Researcher: The site on this PhoH-like protein is helical and rich in acidic side chains, with a few hydrophobic ones among them. How does an antibody Fv satisfy those charges while packing closely?
Target: MTQERIDLANKFVDLILPRLVTQHADAISTNLDGLRLMLNRTDDPRIRADLEASANKLEKFLQVDTQEALHKIMVEGFSKEFTVKELKELIHQEEMNIRVQAVASSMEAAIEKLLQ
Starting Fv: VH: EVQLQESGPSLVKPSQTLSLTCSVTGDSVTDGSWSWIRKFPGNKLEYMGYIAFSGRSRYHPSLKSRISITRDTSKNQYYLQLNSVTTEDTATYYCARAQLNYWGQGTSVTVSS VL: DIVLTQSPATLSVTPGDSVSLSCRASQSISSRLHWYQQKSHESPRLLIKYATTLESGIPSRFSGSGSGTDFTLSINSVETEDFGMYFCQQSVGFLLTFGGGTKLEIK

In silico complex, binder last:
């Protein structure tokens, strides 16, 4: 495993991991709200313990320690599975995707302004 | 229970390097990610960066050219270095677990001639 | 960069009043917003995590609401111990940011 592959894998994972976490944020929030509602409606200590453990697990996925652990695992995976050339292509594709999303956001803002 | 304690100088001259130490007890610095935060006069908070359990550091972009966060696992400590300080770096500095659930008590640092 | 804008900057109230503090994000952050209290000469204390979840040990008079870009911290019947600074903080990505703060002070 060359240092260049590791460095490129780090760069790629830095680009994608925050976006992947954000894509699941609404689902995580909805599940947490549901677990809180169930906690408010049950007094059974065993059911409450299970619900609290589930809520803590969901919250833990968004913590910095978990994100850094995932970052490390993903860097190891991408540096093993992809060549330098392929990693450069993955980075380029993600940078282009980010630019497309920036244009999409600008268009949404312009449309909102027109519909005032 | 995790406890954090800042130490370092309370006065630093402009253009010098600010060096602070955070001593951690109740957990190993290799078992978590550890951050530095500062509060300016006027009560504004800034998240300066952190060192991950892996040893990788991440810094706020505005500080990236002059900040360094490192650790010494044998002493269970982690450190802040901030180079080329100005009076704008006068603040109370906190060390904290990276998810901000455990904080040190803070140390006041004045940058003045 | 995600900018968090808190309002009002200062809120003067009498104990027993109920208040709401606003935090607005410059782009959607879903529910990854957290609220902290900081009293004079103390470290910040986490009150609310993930927009609505009360931290263990925090009095039930504190509550949080909102998702996306608009978030509110509510204090029902302010007590004398509640005066101090309140900060929102976002946790999108690896680097966190804070709002500018709201000072809750006695009238």
């Amino acid at each position: 495993m060359t240092q260049e592959r590791i460095d490129l894998a780090n760069k790629f994972v830095d680009l994608i991991l925050p976006r992947l976490v954000t894509q699941h944020a609404d689902a995580i929030s909805t599940n947490l709200d549901g677990l809180r509602l169930m906690l408010n409606r049950t007094d059974d200590p065993r059911i409450r313990a299970d619900l609290e453990a589930s809520a803590n697990k969901l919250e833990k996925f968004l913590q910095v320690d978990t994100q850094e652990a995932l970052h490390k695992i993903m860097v190891e995976g991408f540096s093993k599975e992809f060549t330098v050339k392929e990693l450069k292509e993955l980075i380029h594709q993600e940078e282009m995707n980010i630019r497309v999303q920036a244009v999409a956001s600008s268009m949404e803002a312009a449309i909102e302004k027109l519909l005032q | 229970e995790v406890q954090l304690q800042e130490s370092g100088p309370s006065l630093v001259k402009p253009s010098q390097t600010l060096s602070l130490t955070c001593s951690v007890t109740g957990d190993s610095v290799t078992d978590g990610s550890w951050s530095w935060i500062r509060k300016f006069p006027g009560n504004k908070l800034e998240y300066m960066g952190y060192i991950a359990f892996s040893g990788r550091s991440r810094y706020h972009p505005s500080l990236k050219s002059r900040i360094s966060i490192t650790r010494d696992t044998s002493k269970n400590q982690y450190y802040l270095q901030l180079n080329s300080v100005t009076t704008e770096d006068t603040a109370t500095y906190y060390c904290a677990r990276a998810q901000l659930n455990y904080w040190g008590q803070g140390t006041s640092v004045t940058v003045s001639s | 960069d995600i900018v968090l804008t808190q309002s009002p900057a200062t809120l003067s109230v009498t104990p027993g009043d109920s208040v709401s503090l606003s935090c607005r994000a410059s782009q959607s952050i879903s529910s990854r917003l957290h609220w902290y209290q900081q009293k004079s000469h103390e470290s910040p204390r986490l009150l609310i995590k993930y927009a609505t979840t009360l931290e263990s040990g925090i009095p039930s008079r504190f509550s949080g609401s909102g998702s996306g870009t608009d978030f509110t911290l509510s204090i029902n019947s302010v007590e004398t111990e509640d005066f101090g600074m309140y900060f929102c903080q976002q946790s999108v990505g690896f680097l966190l940011t804070f709002g500018g703060g709201t000072k809750l002070e006695i009238k």

Modeller: All structures and binding outcomes here are computational estimates, not measurements. Numbering is sequential along each chain; binder residues are marked VH or VL, and the rest are the target's. Initially, VH faces target D14 and the stretch from V64 to H71, while VL reaches D26, E59 and L62.

Researcher: In which direction do VH A52H, VH R56N and VL T53A push binding?

Modeller: Sharply downward, in the prediction, with no reliable pose. In CDR-H2, VH A52 sat against target E68, and VH R56 formed a salt bridge with D14. Crowding or lost charge could be responsible, but the substitutions are not separated.

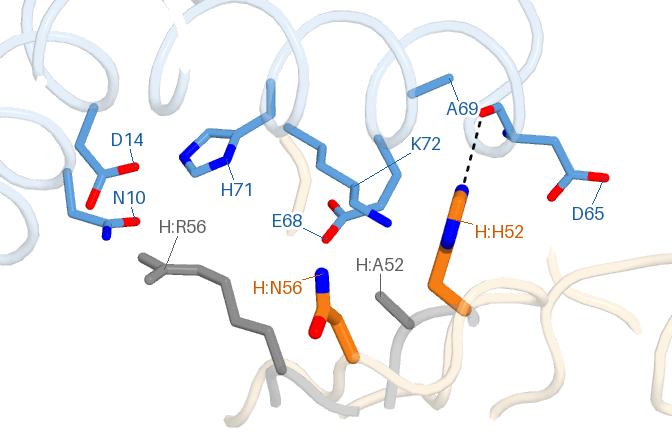
VH R56N and A52H near target D14, E68 and H71, with old side chains gray, new ones orange and target residues blue. These views use one predicted model apiece and draw its polar contacts as dashes; a bond that most other predictions lack is treated as absent in the text.

Researcher: Will the target be bound less tightly after VH G32R, VL S30V and VL T53S?

Modeller: No, more tightly, as modelled, making this the running best. VL V30 in CDR-L1 trades a hydrogen bond to target D26 for packing against D26 and S29. VL S53 hydrogen-bonds to R36, which the threonine only grazed. VH R32, like the glycine, hardly reaches D65. Elsewhere, VH R56 gains a salt bridge to E68 and VH R97 loses one to D65. No single substitution can take the credit.

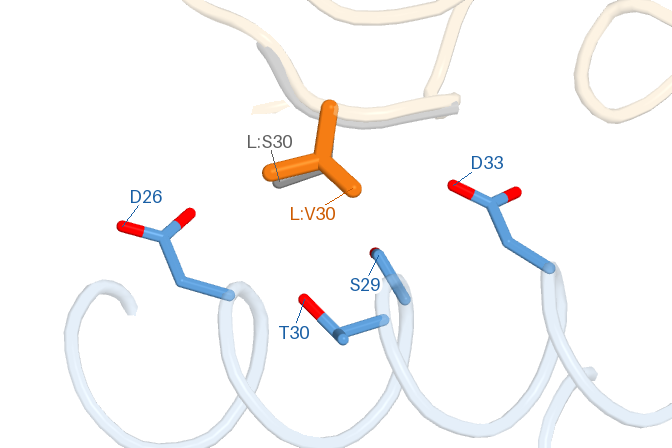
VL S30V near target D26 and S29, with the old binder laid onto the new pose.

Researcher: Is VH S33Q an improvement or a regression over the running best?

Modeller: A large predicted regression. This CDR-H1 serine hydrogen-bonds to target D65 through backbone and side chain. Glutamine keeps the backbone bond and packs against V64, while VH Y50 loses its V64 contact. The longer side chain probably crowds its neighbour.

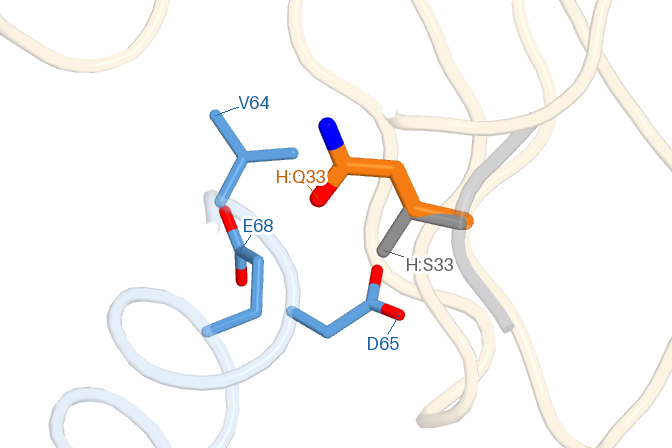
VH S33Q beside target V64, D65 and E68.

Researcher: Does VL K49L compromise recognition of the target?

Modeller: Yes, predicted recognition suffers. This framework lysine forms a salt bridge with target E59, whereas leucine merely brushes R36. Losing the charge pair is the likely cost.

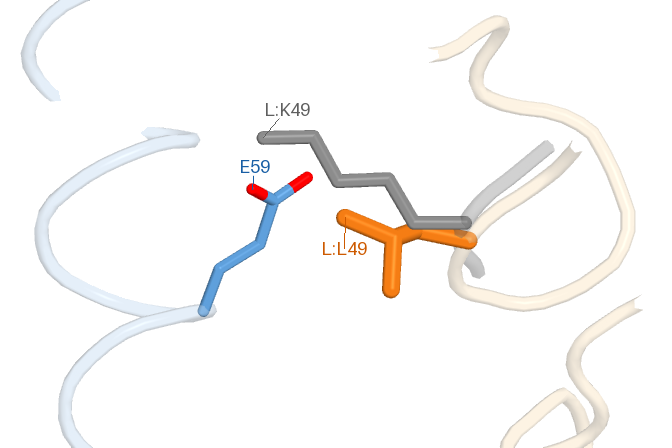
VL K49L beside target E59.

Researcher: Which way does binding move with VH S33E, VH R56K, VL K49R and VL F94V?

Modeller: Far downward, with no dependable pose computed. The positive charges are conserved, but VH E33 would put an acid beside target D65, and VL V94 removes the ring that lay against Q67. Repulsion is plausible, though not isolated.

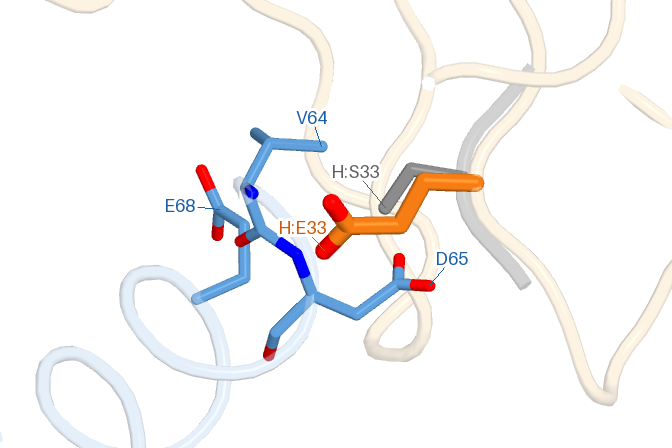
VH S33E near target D65, with the variant laid onto the earlier design's pose.

Researcher: Is the target held less tightly after VH Y50H, A52K and R58N?

Modeller: Yes, much less tightly, by prediction, and the pose is uncertain. VH Y50 packed against target V64 and E68 and hydrogen-bonded to E68, while VH R58 paired with D14. Lysine at VH 52 might complement E68, but may not fit where alanine did.

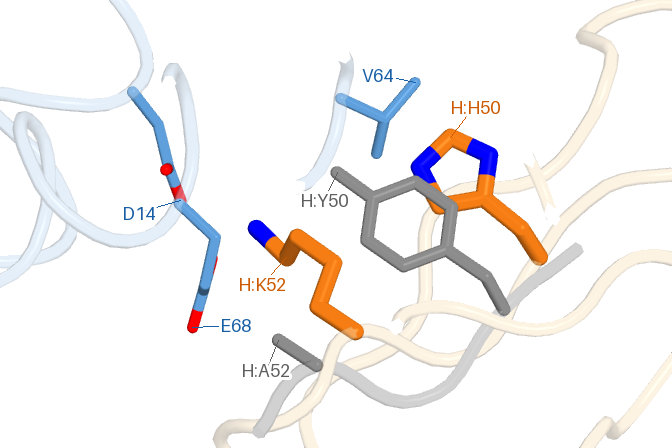
VH Y50H and A52K near target D14, V64 and E68.

Researcher: Do VH R32K, VH S33A and VL Y50L improve on the running best or fall behind?

Modeller: Neither; predicted binding is on par, and they are not carried forward. VH K32 stays peripheral. VH A33 keeps the backbone bond to target D65, suggesting that smallness matters more than the hydroxyl. VL L50 in CDR-L2 still packs against E59 and L62, though it loses the L32 contact and the bond to E59's backbone.

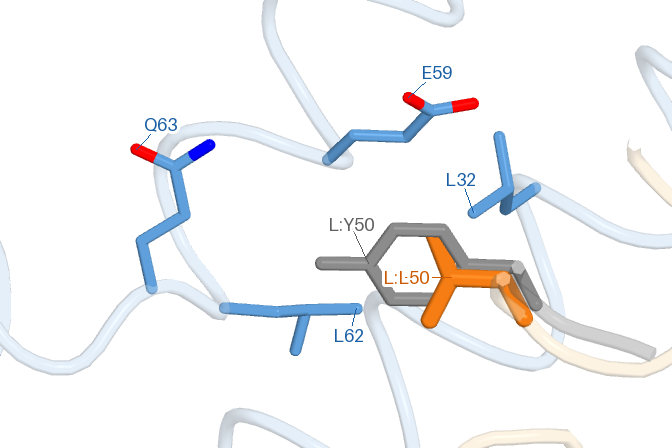
VL Y50L near target L32, E59 and L62.

Researcher: Is recognition compromised by VH R32N with VL R32K, Y50G and S53D?

Modeller: Yes, severely, in the model, which settles on no clear pose. VL R32 packed against target A25 and L62, and VL S53 bonded to R36. Glycine at VL 50 removes the bulk that leucine retained, perhaps leaving L62 uncovered, though any of the substitutions could contribute.

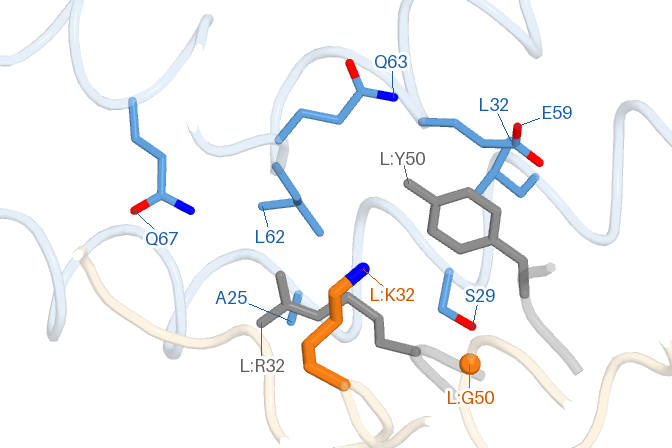
VL R32K and Y50G near target A25, E59 and L62.

Researcher: Where does VL V92R push binding?

Modeller: Upward, as predicted, and it becomes the running best. This CDR-L3 valine had no persistent target contact; arginine packs against D26 and forms a salt bridge with it. Its length and charge apparently outweigh the loss of VH R58's bridge to D14 and VL F94's contact with Q67.

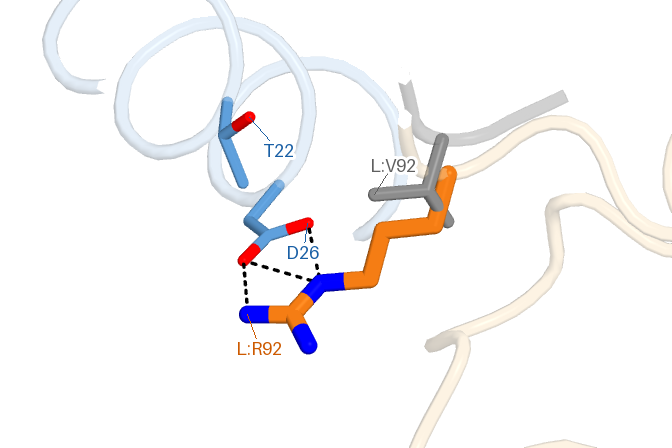
VL V92R near target T22 and D26.

Researcher: Will binding loosen after VH Y50G with VL R32K, Y50F and R92Y?

Modeller: Yes, it is expected to loosen greatly, and no pose is trustworthy. Glycine strips away the VH ring covering target V64 and E68, and VL Y92 cannot form the D26 salt bridge. Those losses prevent judging the milder substitutions.

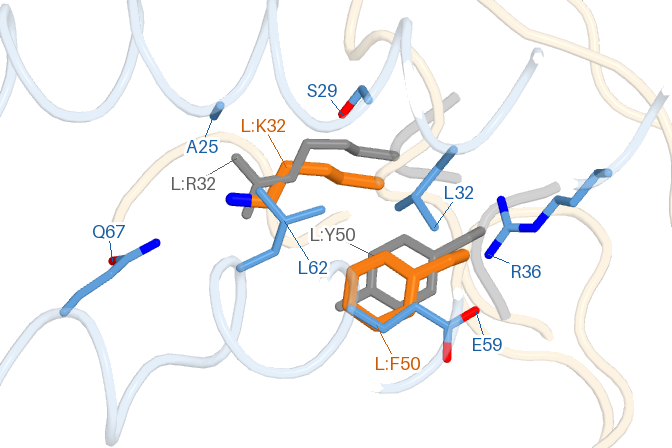
VL Y50F and R32K near target S29, L32, E59 and L62.

Researcher: Are VH Y50F, VH S54G, VL R32G and VL R92N a gain or a setback?

Modeller: A large predicted setback, without a credible pose. VH F50 lacks the hydroxyl for target E68, VL G32 has no side chain to lay against S29, and VL N92 has no charge for D26. VH S54 was marginal. The blame cannot be divided.

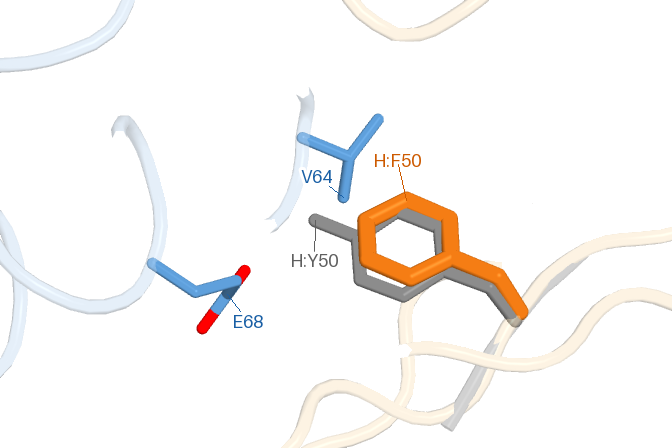
VH Y50F near target V64 and E68, with the variant laid onto the earlier design's pose.

Researcher: Do VH F53Y, VL S31R and VL S53T impair recognition?

Modeller: Yes, modelled recognition declines. VL R31 turns a hydrogen bond to target D33 into a salt bridge, but VL V30 and R32 lose their packing against S29. VH Y53 keeps E68 and A69 but loses D65, and VL T53 gives up hydrogen bonds to R36 and E59. An added charge pair does not guarantee a net gain.

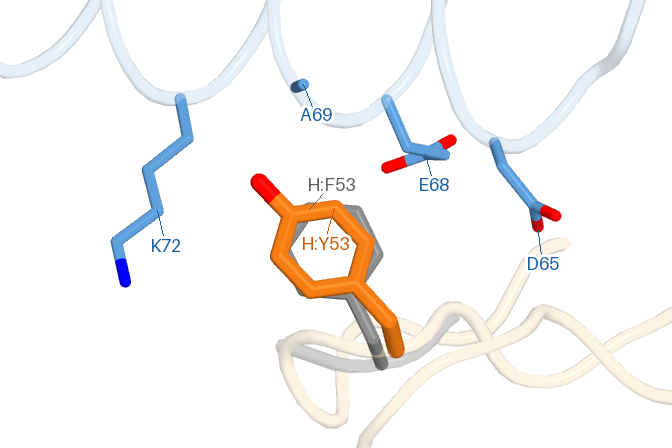
VH F53Y near target D65, E68 and A69.

Researcher: In which direction do VH Y50V, VH F53T and VL S31Y take binding?

Modeller: Steeply downward, by computation, leaving the pose unresolved. The VH rings flanking target E68 give way to short, branched side chains, while a bulky ring replaces the VL serine bonded to D33. Lost packing and crowding are both possible.

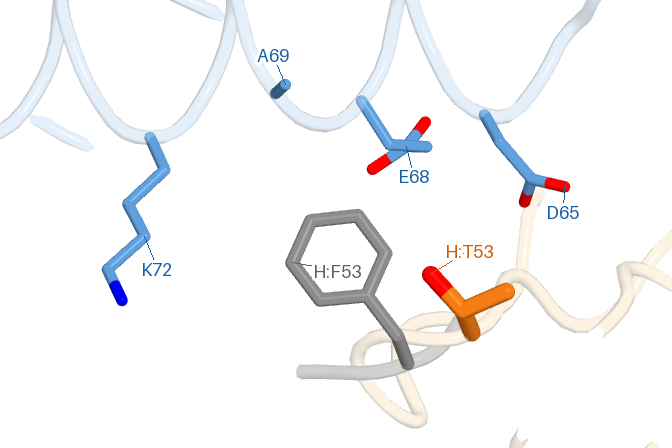
VH F53T near target D65, E68 and A69.

Researcher: Is the target bound less tightly with VH R32F, VH Y50W and VL Y50N?

Modeller: Yes, far less tightly, in the prediction, with no convincing pose. VH 32 had little contact to lose. Tryptophan lacks tyrosine's hydroxyl for target E68, and asparagine seems a poor partner for L32 and L62; either might explain it.

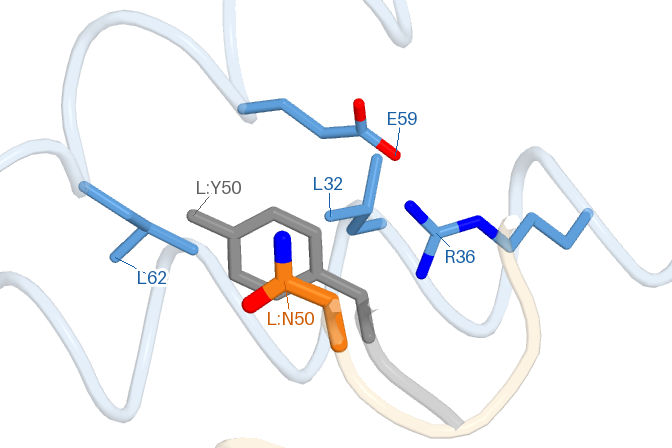
VL Y50N near target L32, E59 and L62.

Researcher: Are VH R32Q, VH R56G and VL Y50D an improvement or a regression?

Modeller: A major computed regression, with no secure pose. VH R56 bridged target D14 and E68 and bonded to H71, which glycine cannot do. VL D50 would also set an acid beside E59. Both changes probably clash with the site's need for complementary charge.

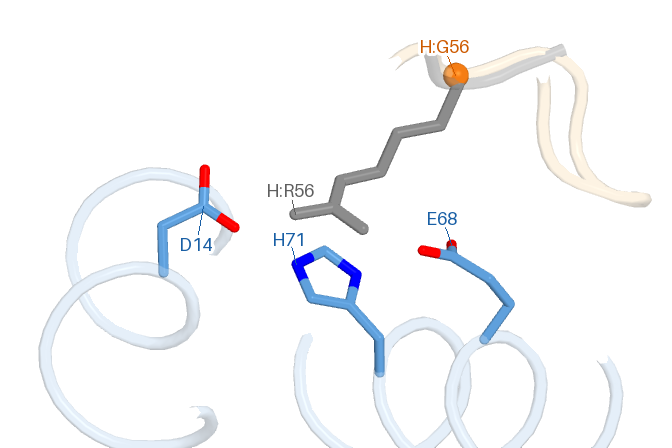
VH R56G near target D14, E68 and H71, with the variant laid onto the earlier design's pose.

Researcher: Does VH Q99D with VL T52S, G93T and L96F compromise recognition?

Modeller: No, predicted recognition improves, and these are carried forward. In CDR-H3, VH D99 exchanges glutamine's hydrogen bond to target D65 for one to V64's backbone, and packs against V64 as well as Q63. The shorter side chain may fit better despite its charge. VL F96 just grazes V64, VL S52 stays marginal and VL T93 makes no lasting contact, so the source of the gain is uncertain.

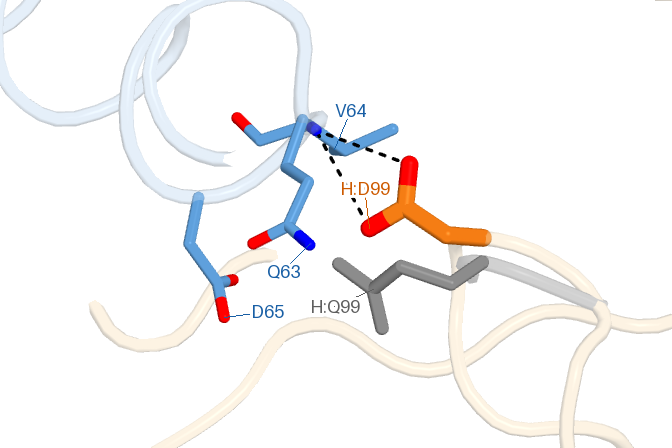
VH Q99D near target Q63, V64 and D65.

Researcher: Which design is best overall?

Modeller: The one from that step, carrying VH G32R and Q99D with VL S30V, T52S, T53S, V92R, G93T and L96F. It is predicted to bind far better than the start, with moderate confidence in the interface.
Final Fv: VH: EVQLQESGPSLVKPSQTLSLTCSVTGDSVTDRSWSWIRKFPGNKLEYMGYIAFSGRSRYHPSLKSRISITRDTSKNQYYLQLNSVTTEDTATYYCARADLNYWGQGTSVTVSS VL: DIVLTQSPATLSVTPGDSVSLSCRASQSIVSRLHWYQQKSHESPRLLIKYASSLESGIPSRFSGSGSGTDFTLSINSVETEDFGMYFCQQSRTFLFTFGGGTKLEIK

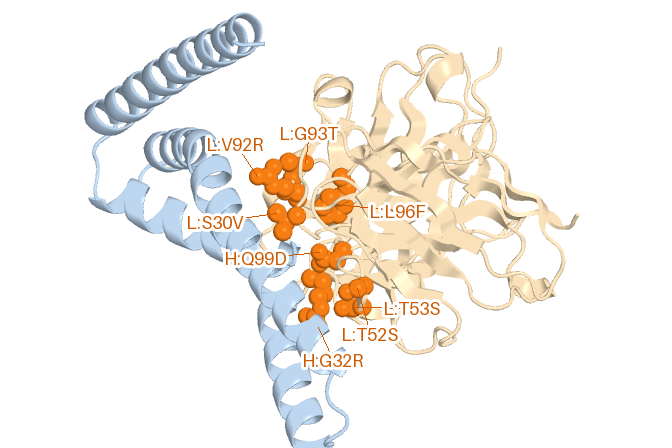
The whole final complex, with the target pale blue, the binder pale orange and side chains that differ from the start as orange spheres.

Researcher: What does this target want from a binder?

Modeller: The predictions favor positive side chains placed to reach its acids: VL R92 for D26 and VL K49 for E59, each supported by a lone substitution, and probably VH R56 for D14 and E68. They favor a small residue at VH 33 beside D65. Grouped substitutions suggest, less firmly, keeping VH Y50, A52 and F53 around E68, hydrophobic bulk at VL 50 against L62, and serines at VL 31 and 53 for D33 and R36. They argue against lengthening VH 33, removing those charge pairs or stripping the packing rings. Acids at VH 33 and VL 50 look risky, although one fits at VH 99, where it bonds to the target's backbone.